The surface this binder covers is formed by two helices of the target and the strands and loops beside them, with a mix of hydrophobic and polar side chains. The target is a DRBM domain-containing protein from leotiomyceta, and the design is a 68-residue minibinder that meets it with two helices of its own.

Target sequence: MAYKSSSSSSSKQAAPATPWQDRLKQTCRELQVQEPTFQLVSDRRGGRTAWSSKVTVYGTELSARFWYDGKNTNNAKEDAAEVALTWLNSGASSPSTSRGGW

Starting binder: QEEEEEEEEEEAEEEQIRFLIRTARRLASFIRRNAGRMDRGAARRQYRRLQRVIRRLRRRLERLRAAQ

This is the structural model for those sequences.
Amino acid sequence: MAYKSSSSSSSKQAAPATPWQDRLKQTCRELQVQEPTFQLVSDRRGGRTAWSSKVTVYGTELSARFWYDGKNTNNAKEDAAEVALTWLNSGASSPSTSRGGW
Amino acid sequence: QEEEEEEEEEEAEEEQIRFLIRTARRLASFIRRNAGRMDRGAARRQYRRLQRVIRRLRRRLERLRAAQ
């Protein structure tokens, strides 16, 4: 049934897939709102840099759930896009995602 | 096999339309609740645009359901 569905660890595939980013962009187009804006963020501790991403959807800033290494920054954007779509689908009833500062 | 694919595509399209309606309503509510903190003219234009989108999506949904 399901092998490890990541078909191999070597990345011989073409450009990285962006299904969540594409769906979020399409959703904004369908609703006739501004396209989402992604912003990579980094955090350096010791000799390593970890990456995450924010995405802004009609003035609401949402953050990816996880931190990724520097060769997986597309995964950070996919994470943020999935968070944004989940937030839109949930009706913003999730606990305090907009508790960002004032 | 072709019937199953058509049913899956219709179910996916219906679910997508329902998702878009929910999202449009939520954004319209967000705009109403936060209009005082926004450019009022732009907020009003976007609210009206979302209402038109909702009407269009509802008609698409009705047509999809009637075709069954």

At the outset, the binder's first helix runs from target Thr27 and Glu30, across Leu31 and Leu88, to Tyr58, while its second helix lies over target Leu31 and Gln32. Each variant is built on the current lead and compared with it. All structures and changes in binding here are computed, and none has been checked by experiment.

Once L20N is made, the predicted interaction with the target is weakened. Leu20, on the binder's first helix, rests against target Thr27 and Glu30. Asparagine only grazes them, and the salt bridge from binder Arg60 to Glu30 disappears. A polar amide is probably a poor substitute for leucine's hydrocarbon surface.

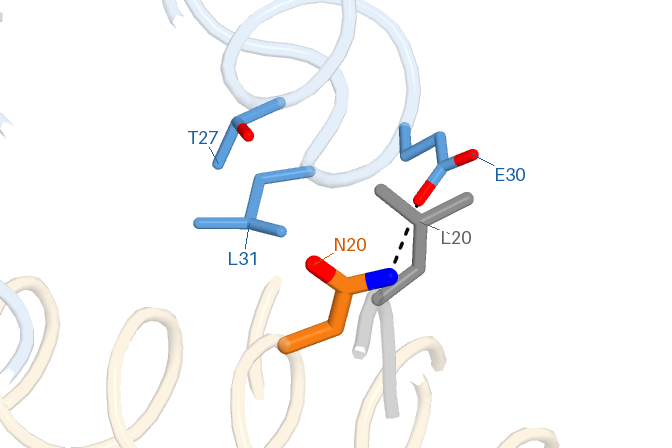
L20N beside target Thr27, Glu30 and Leu31, with the old side chain in gray, the new one in orange and target residues in blue. Here and below, any dashes link polar atoms that lie close in one sampled model; only those that persist from model to model count as bonds in the text.

As a result of T23W, predicted affinity drops sharply. Binder Thr23 sits against target Leu31 and Leu88 in the middle of the site. The tryptophan variant cannot be placed reliably, and a likely reason is that its large ring has no room there.

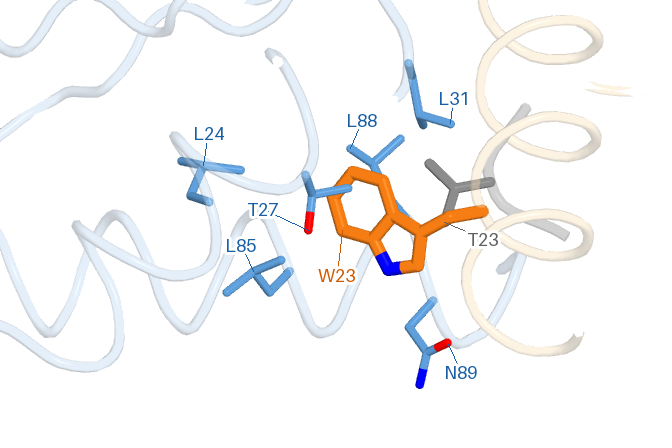
T23W among target Thr27, Leu31, Leu85 and Leu88.

A24E comes out as strongly affinity-reducing in the prediction. Ala24 on the binder's first helix only brushes target Leu31, and glutamate leaves no dependable model of the complex. Putting a longer, charged side chain beside that leucine is plausibly costly.

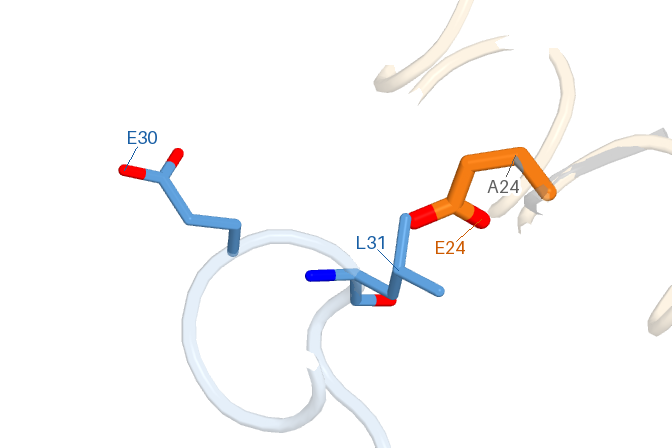
A24E near target Glu30 and Leu31, with the variant laid onto the earlier pose.

As far as predicted binding goes, F30Y/L50Q is highly detrimental. In the current lead, Phe30 on the first helix skims target Tyr58 and Thr60, while Leu50 on the second leans on target Leu31. Both mutations add polarity, but with no trustworthy pose and two changes at once, neither can be singled out.

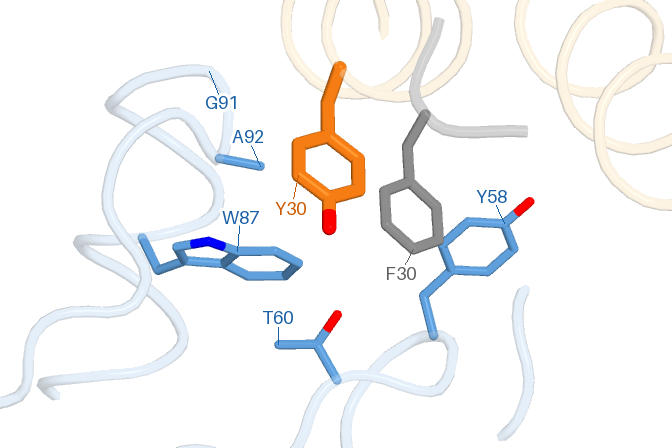
F30Y with target Tyr58, Thr60 and Trp87.

Taken alone, the L20T variant is expected to bind far less tightly than the current lead. Its position on the target is uncertain. Threonine is shorter than leucine and less suited to a helix, so it may fail to cover target Thr27 and Glu30.

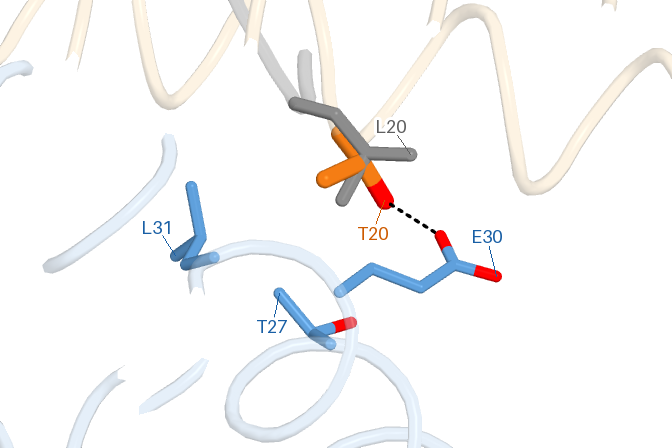
L20T next to target Thr27, Glu30 and Leu31.

Once T23V/V53I is made, the modelled interaction is strengthened, and this variant becomes the current lead. Binder Val23 keeps threonine's contacts with target Leu31 and Leu88, offering a methyl group in place of a hydroxyl. On the second helix, Ile53 brings an extra carbon to the existing contacts with target Leu31 and Gln32. Binder Ala24 also settles against Leu31, and binder Leu27 against Leu88.

Better hydrophobic packing is the likely explanation, though the credit belongs to the pair. The binder's Arg60 salt bridge is lost here too, which suggests it is dispensable.

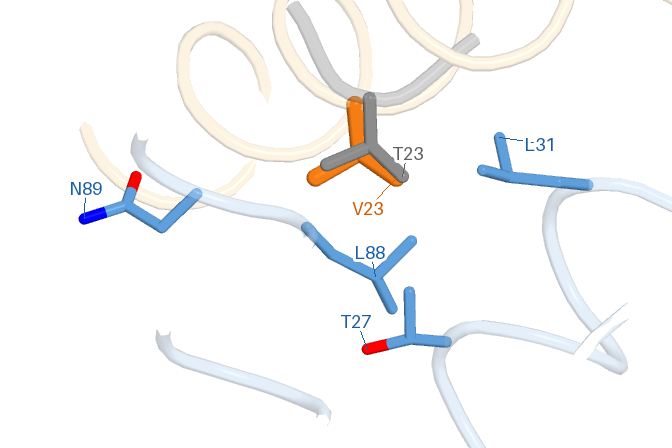
T23V with target Thr27, Leu31, Leu88 and Asn89.

With L27Y, computed affinity falls steeply. Binder Leu27 lies against target Leu88, and the tyrosine variant finds no convincing bound arrangement. A long, rigid ring with a polar tip probably does not fit the space leucine occupies.

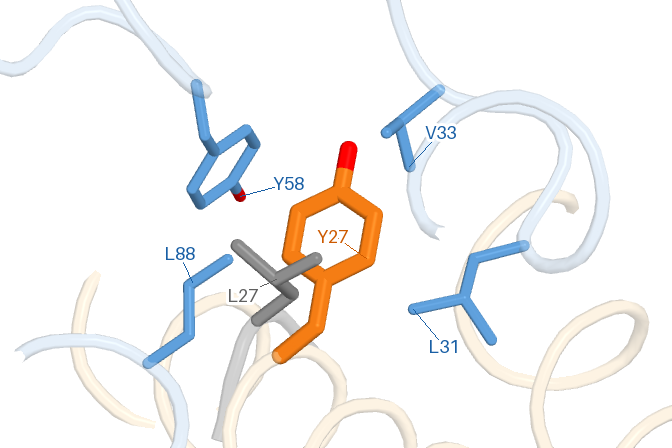
L27Y among target Leu31, Val33, Tyr58 and Leu88.

The prediction for Q46E is roughly affinity-neutral, so the current lead keeps Gln46. This second-helix glutamine hydrogen-bonds to the backbone of target Gln32 and touches target Tyr58. Glutamate hydrogen-bonds to Tyr58 instead, and the binder shifts: its Arg49 reaches the backbone of target Leu31 and Gln32, and its Leu27 trades Leu88 for Tyr58. The gains and losses appear to cancel.

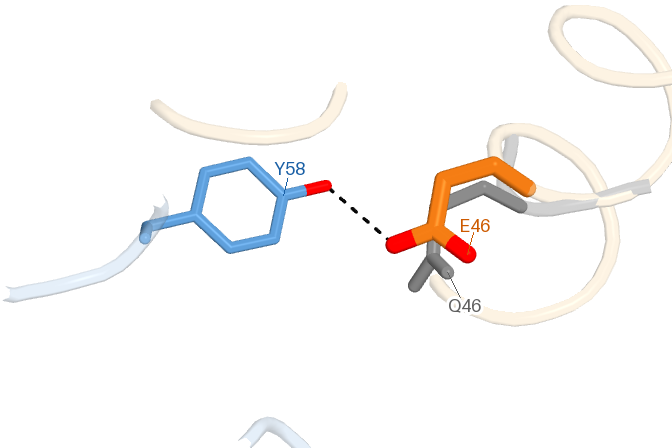
Q46E and target Tyr58, with the old binder laid onto the new pose.

For binding the target, A43L is predicted to be very detrimental. Neither alanine nor leucine at this second-helix position makes a lasting target contact, and binder Gln46 even gains a hydrogen bond to target Tyr58. The contacts do not explain this loss.

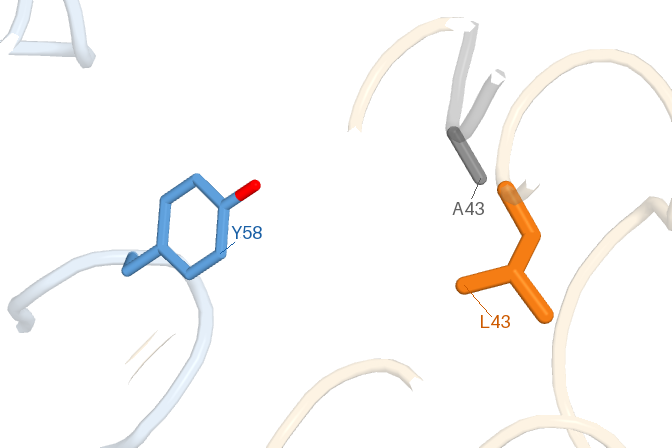
A43L shown with target Tyr58.

On its own, the I31L variant is expected to bind less tightly than the current lead. Both isomers touch target Tyr58 from the first helix, but that ring now gains contact with binder Leu27 and loses its packing with binder Gln46. Moving the side chain's branch point may subtly worsen the fit around the tyrosine.

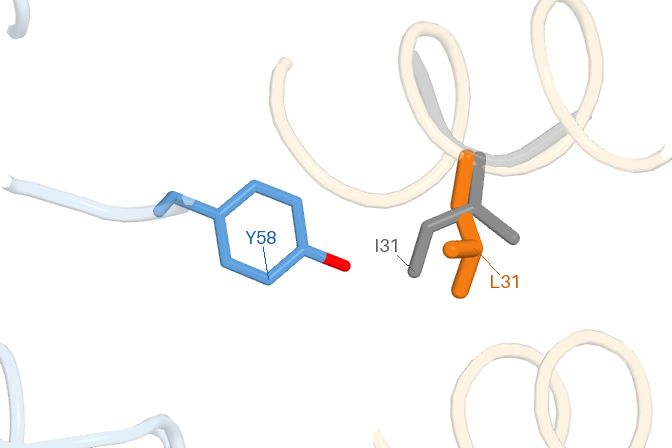
I31L and target Tyr58, with the old binder laid onto the new pose.

Once L57I is made, the predicted interaction is badly undermined. Leu57 on the binder's second helix has no persistent target contact, and the variant cannot be positioned with confidence. Contacts therefore offer no explanation, although a beta-branched residue might disturb the binder's own helical packing.

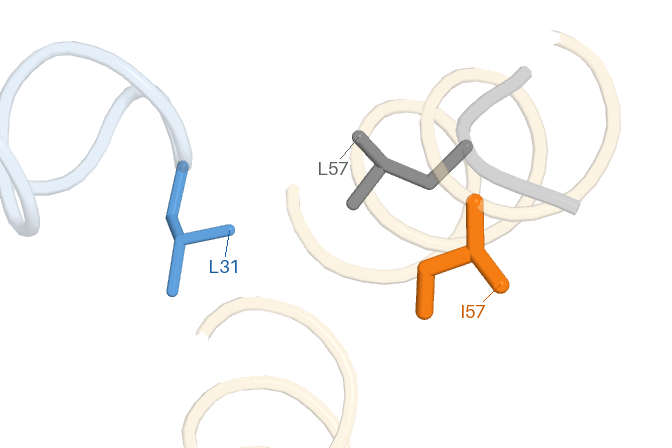
L57I and target Leu31, with the variant laid onto the earlier pose.

As a result of F30L, predicted affinity increases, and the mutation joins the current lead. Binder Phe30 lies against target Tyr58 before the change, whereas leucine meets target Trp87. Nearby, binder Leu27 picks up Tyr58 and binder Asn34 hydrogen-bonds to that tyrosine's backbone, while binder Leu50 reaches target Val33. The smaller side chain seems to let both helices seat better.

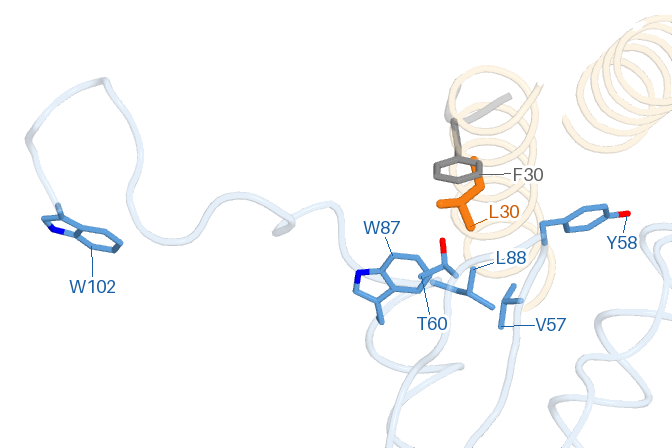
F30L with target Val57, Tyr58, Thr60, Trp87 and Leu88.

L20R is computed to be strongly affinity-reducing. In the current lead, Leu20 spans target Thr27, Glu30 and Leu31. Arginine forms a salt bridge with Glu30 but gives up the other two residues, and the charge pair apparently cannot repay the lost packing.

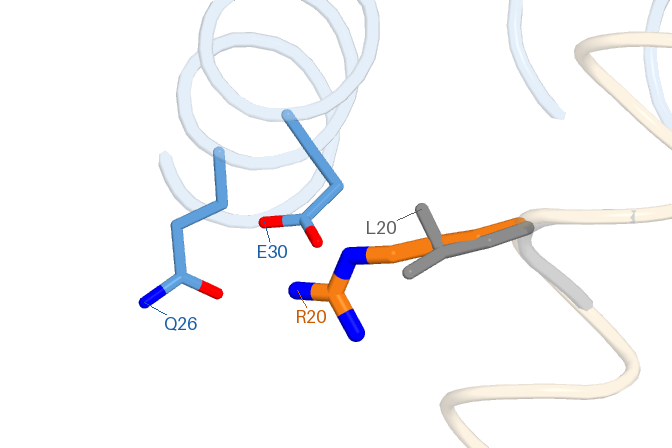
L20R with target Gln26 and Glu30, the old binder laid onto the new pose.

As far as modelled binding goes, L30Y is detrimental. The side chain leaves target Trp87 for Tyr58, binder Asn34 loses its backbone hydrogen bond, and binder Leu27 and Arg26 part from target Val33 and Leu88, respectively. Arg26 touches target Ser90 instead. Since phenylalanine also trails leucine here, aromatic bulk is a likelier problem than the hydroxyl alone.

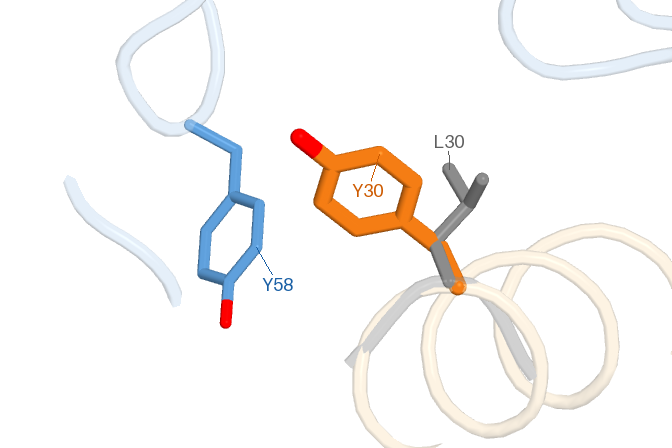
L30Y and target Tyr58, with the old binder laid onto the new pose.

Taken alone, the R26S variant is expected to bind more tightly than the current lead, and it takes over that role. Arg26 on the binder's first helix lies across target Trp87 and Leu88. Serine stays against Leu88 and hydrogen-bonds to its backbone, while binder Leu30 gains contact with target Val57. A short polar side chain plausibly allows a closer approach to the end of this target helix.

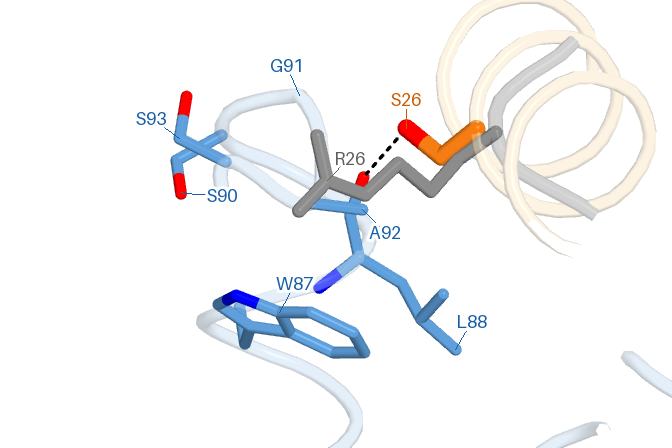
R26S beside target Trp87, Leu88, Ser90 and Gly91.

Once L20M/Q46N is made, the predicted interaction is greatly weakened. Binder Met20 retains target Glu30 but loses Thr27 and Leu31. Binder Asn46 hydrogen-bonds to target Tyr58, giving up glutamine's hold on the Gln32 backbone and Val33. Binder Gln16 gains a hydrogen bond to target Arg23, but binder Leu30 leaves target Val57 and the Asn34 backbone bond breaks. Either mutation, or both, could be responsible.

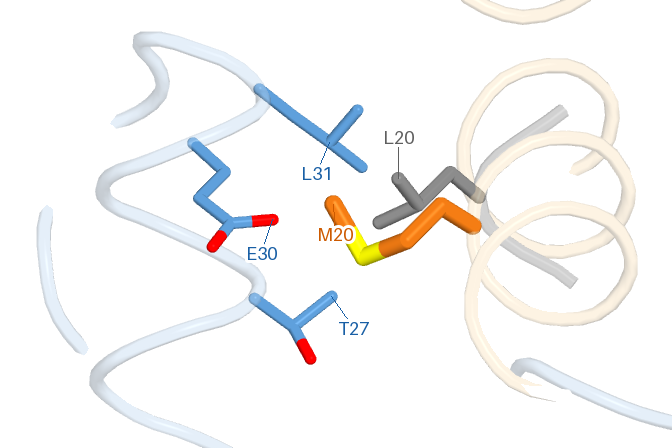
L20M with target Thr27, Glu30 and Leu31.

The best design overall is T23V/R26S/F30L/V53I, which is predicted to bind far better than the starting binder and has a confidently modelled interface.

Final sequence: QEEEEEEEEEEAEEEQIRFLIRVARSLASLIRRNAGRMDRGAARRQYRRLQRIIRRLRRRLERLRAAQ

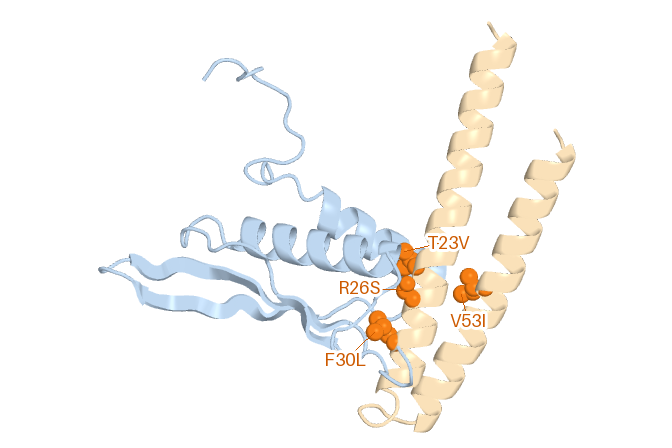
The final complex, with the target in pale blue, the binder in pale orange and the side chains changed by T23V/R26S/F30L/V53I as orange spheres.

For this target, the predictions favor a continuous strip of medium-sized aliphatic side chains. On the binder's first helix, that means Leu20 over target Thr27, Glu30 and Leu31; Val23 against Leu31 and Leu88; Leu27 against Val33, Tyr58 and Leu88; Leu30 against Val57, Tyr58 and Trp87; and Ile31 on Tyr58. Binder Leu50 and Ile53 complete the strip from the second helix, though Val23 and Ile53 are supported only as a pair. Binder Phe19 also packs broadly but is untested.

Around that strip, the models favor hydrogen bonds to the target's backbone, from binder Ser26 to Leu88, Asn34 to Tyr58 and Gln46 to Gln32, with glutamate about as good at position 46. They favor leaving binder Ala24, Ala43 and Leu57 alone, even though the latter two lack stable target contacts. They disfavor aromatic rings at binder positions 23, 27 and 30, a negative charge at 24, and polar or charged replacements for Leu20, even one that gains a salt bridge.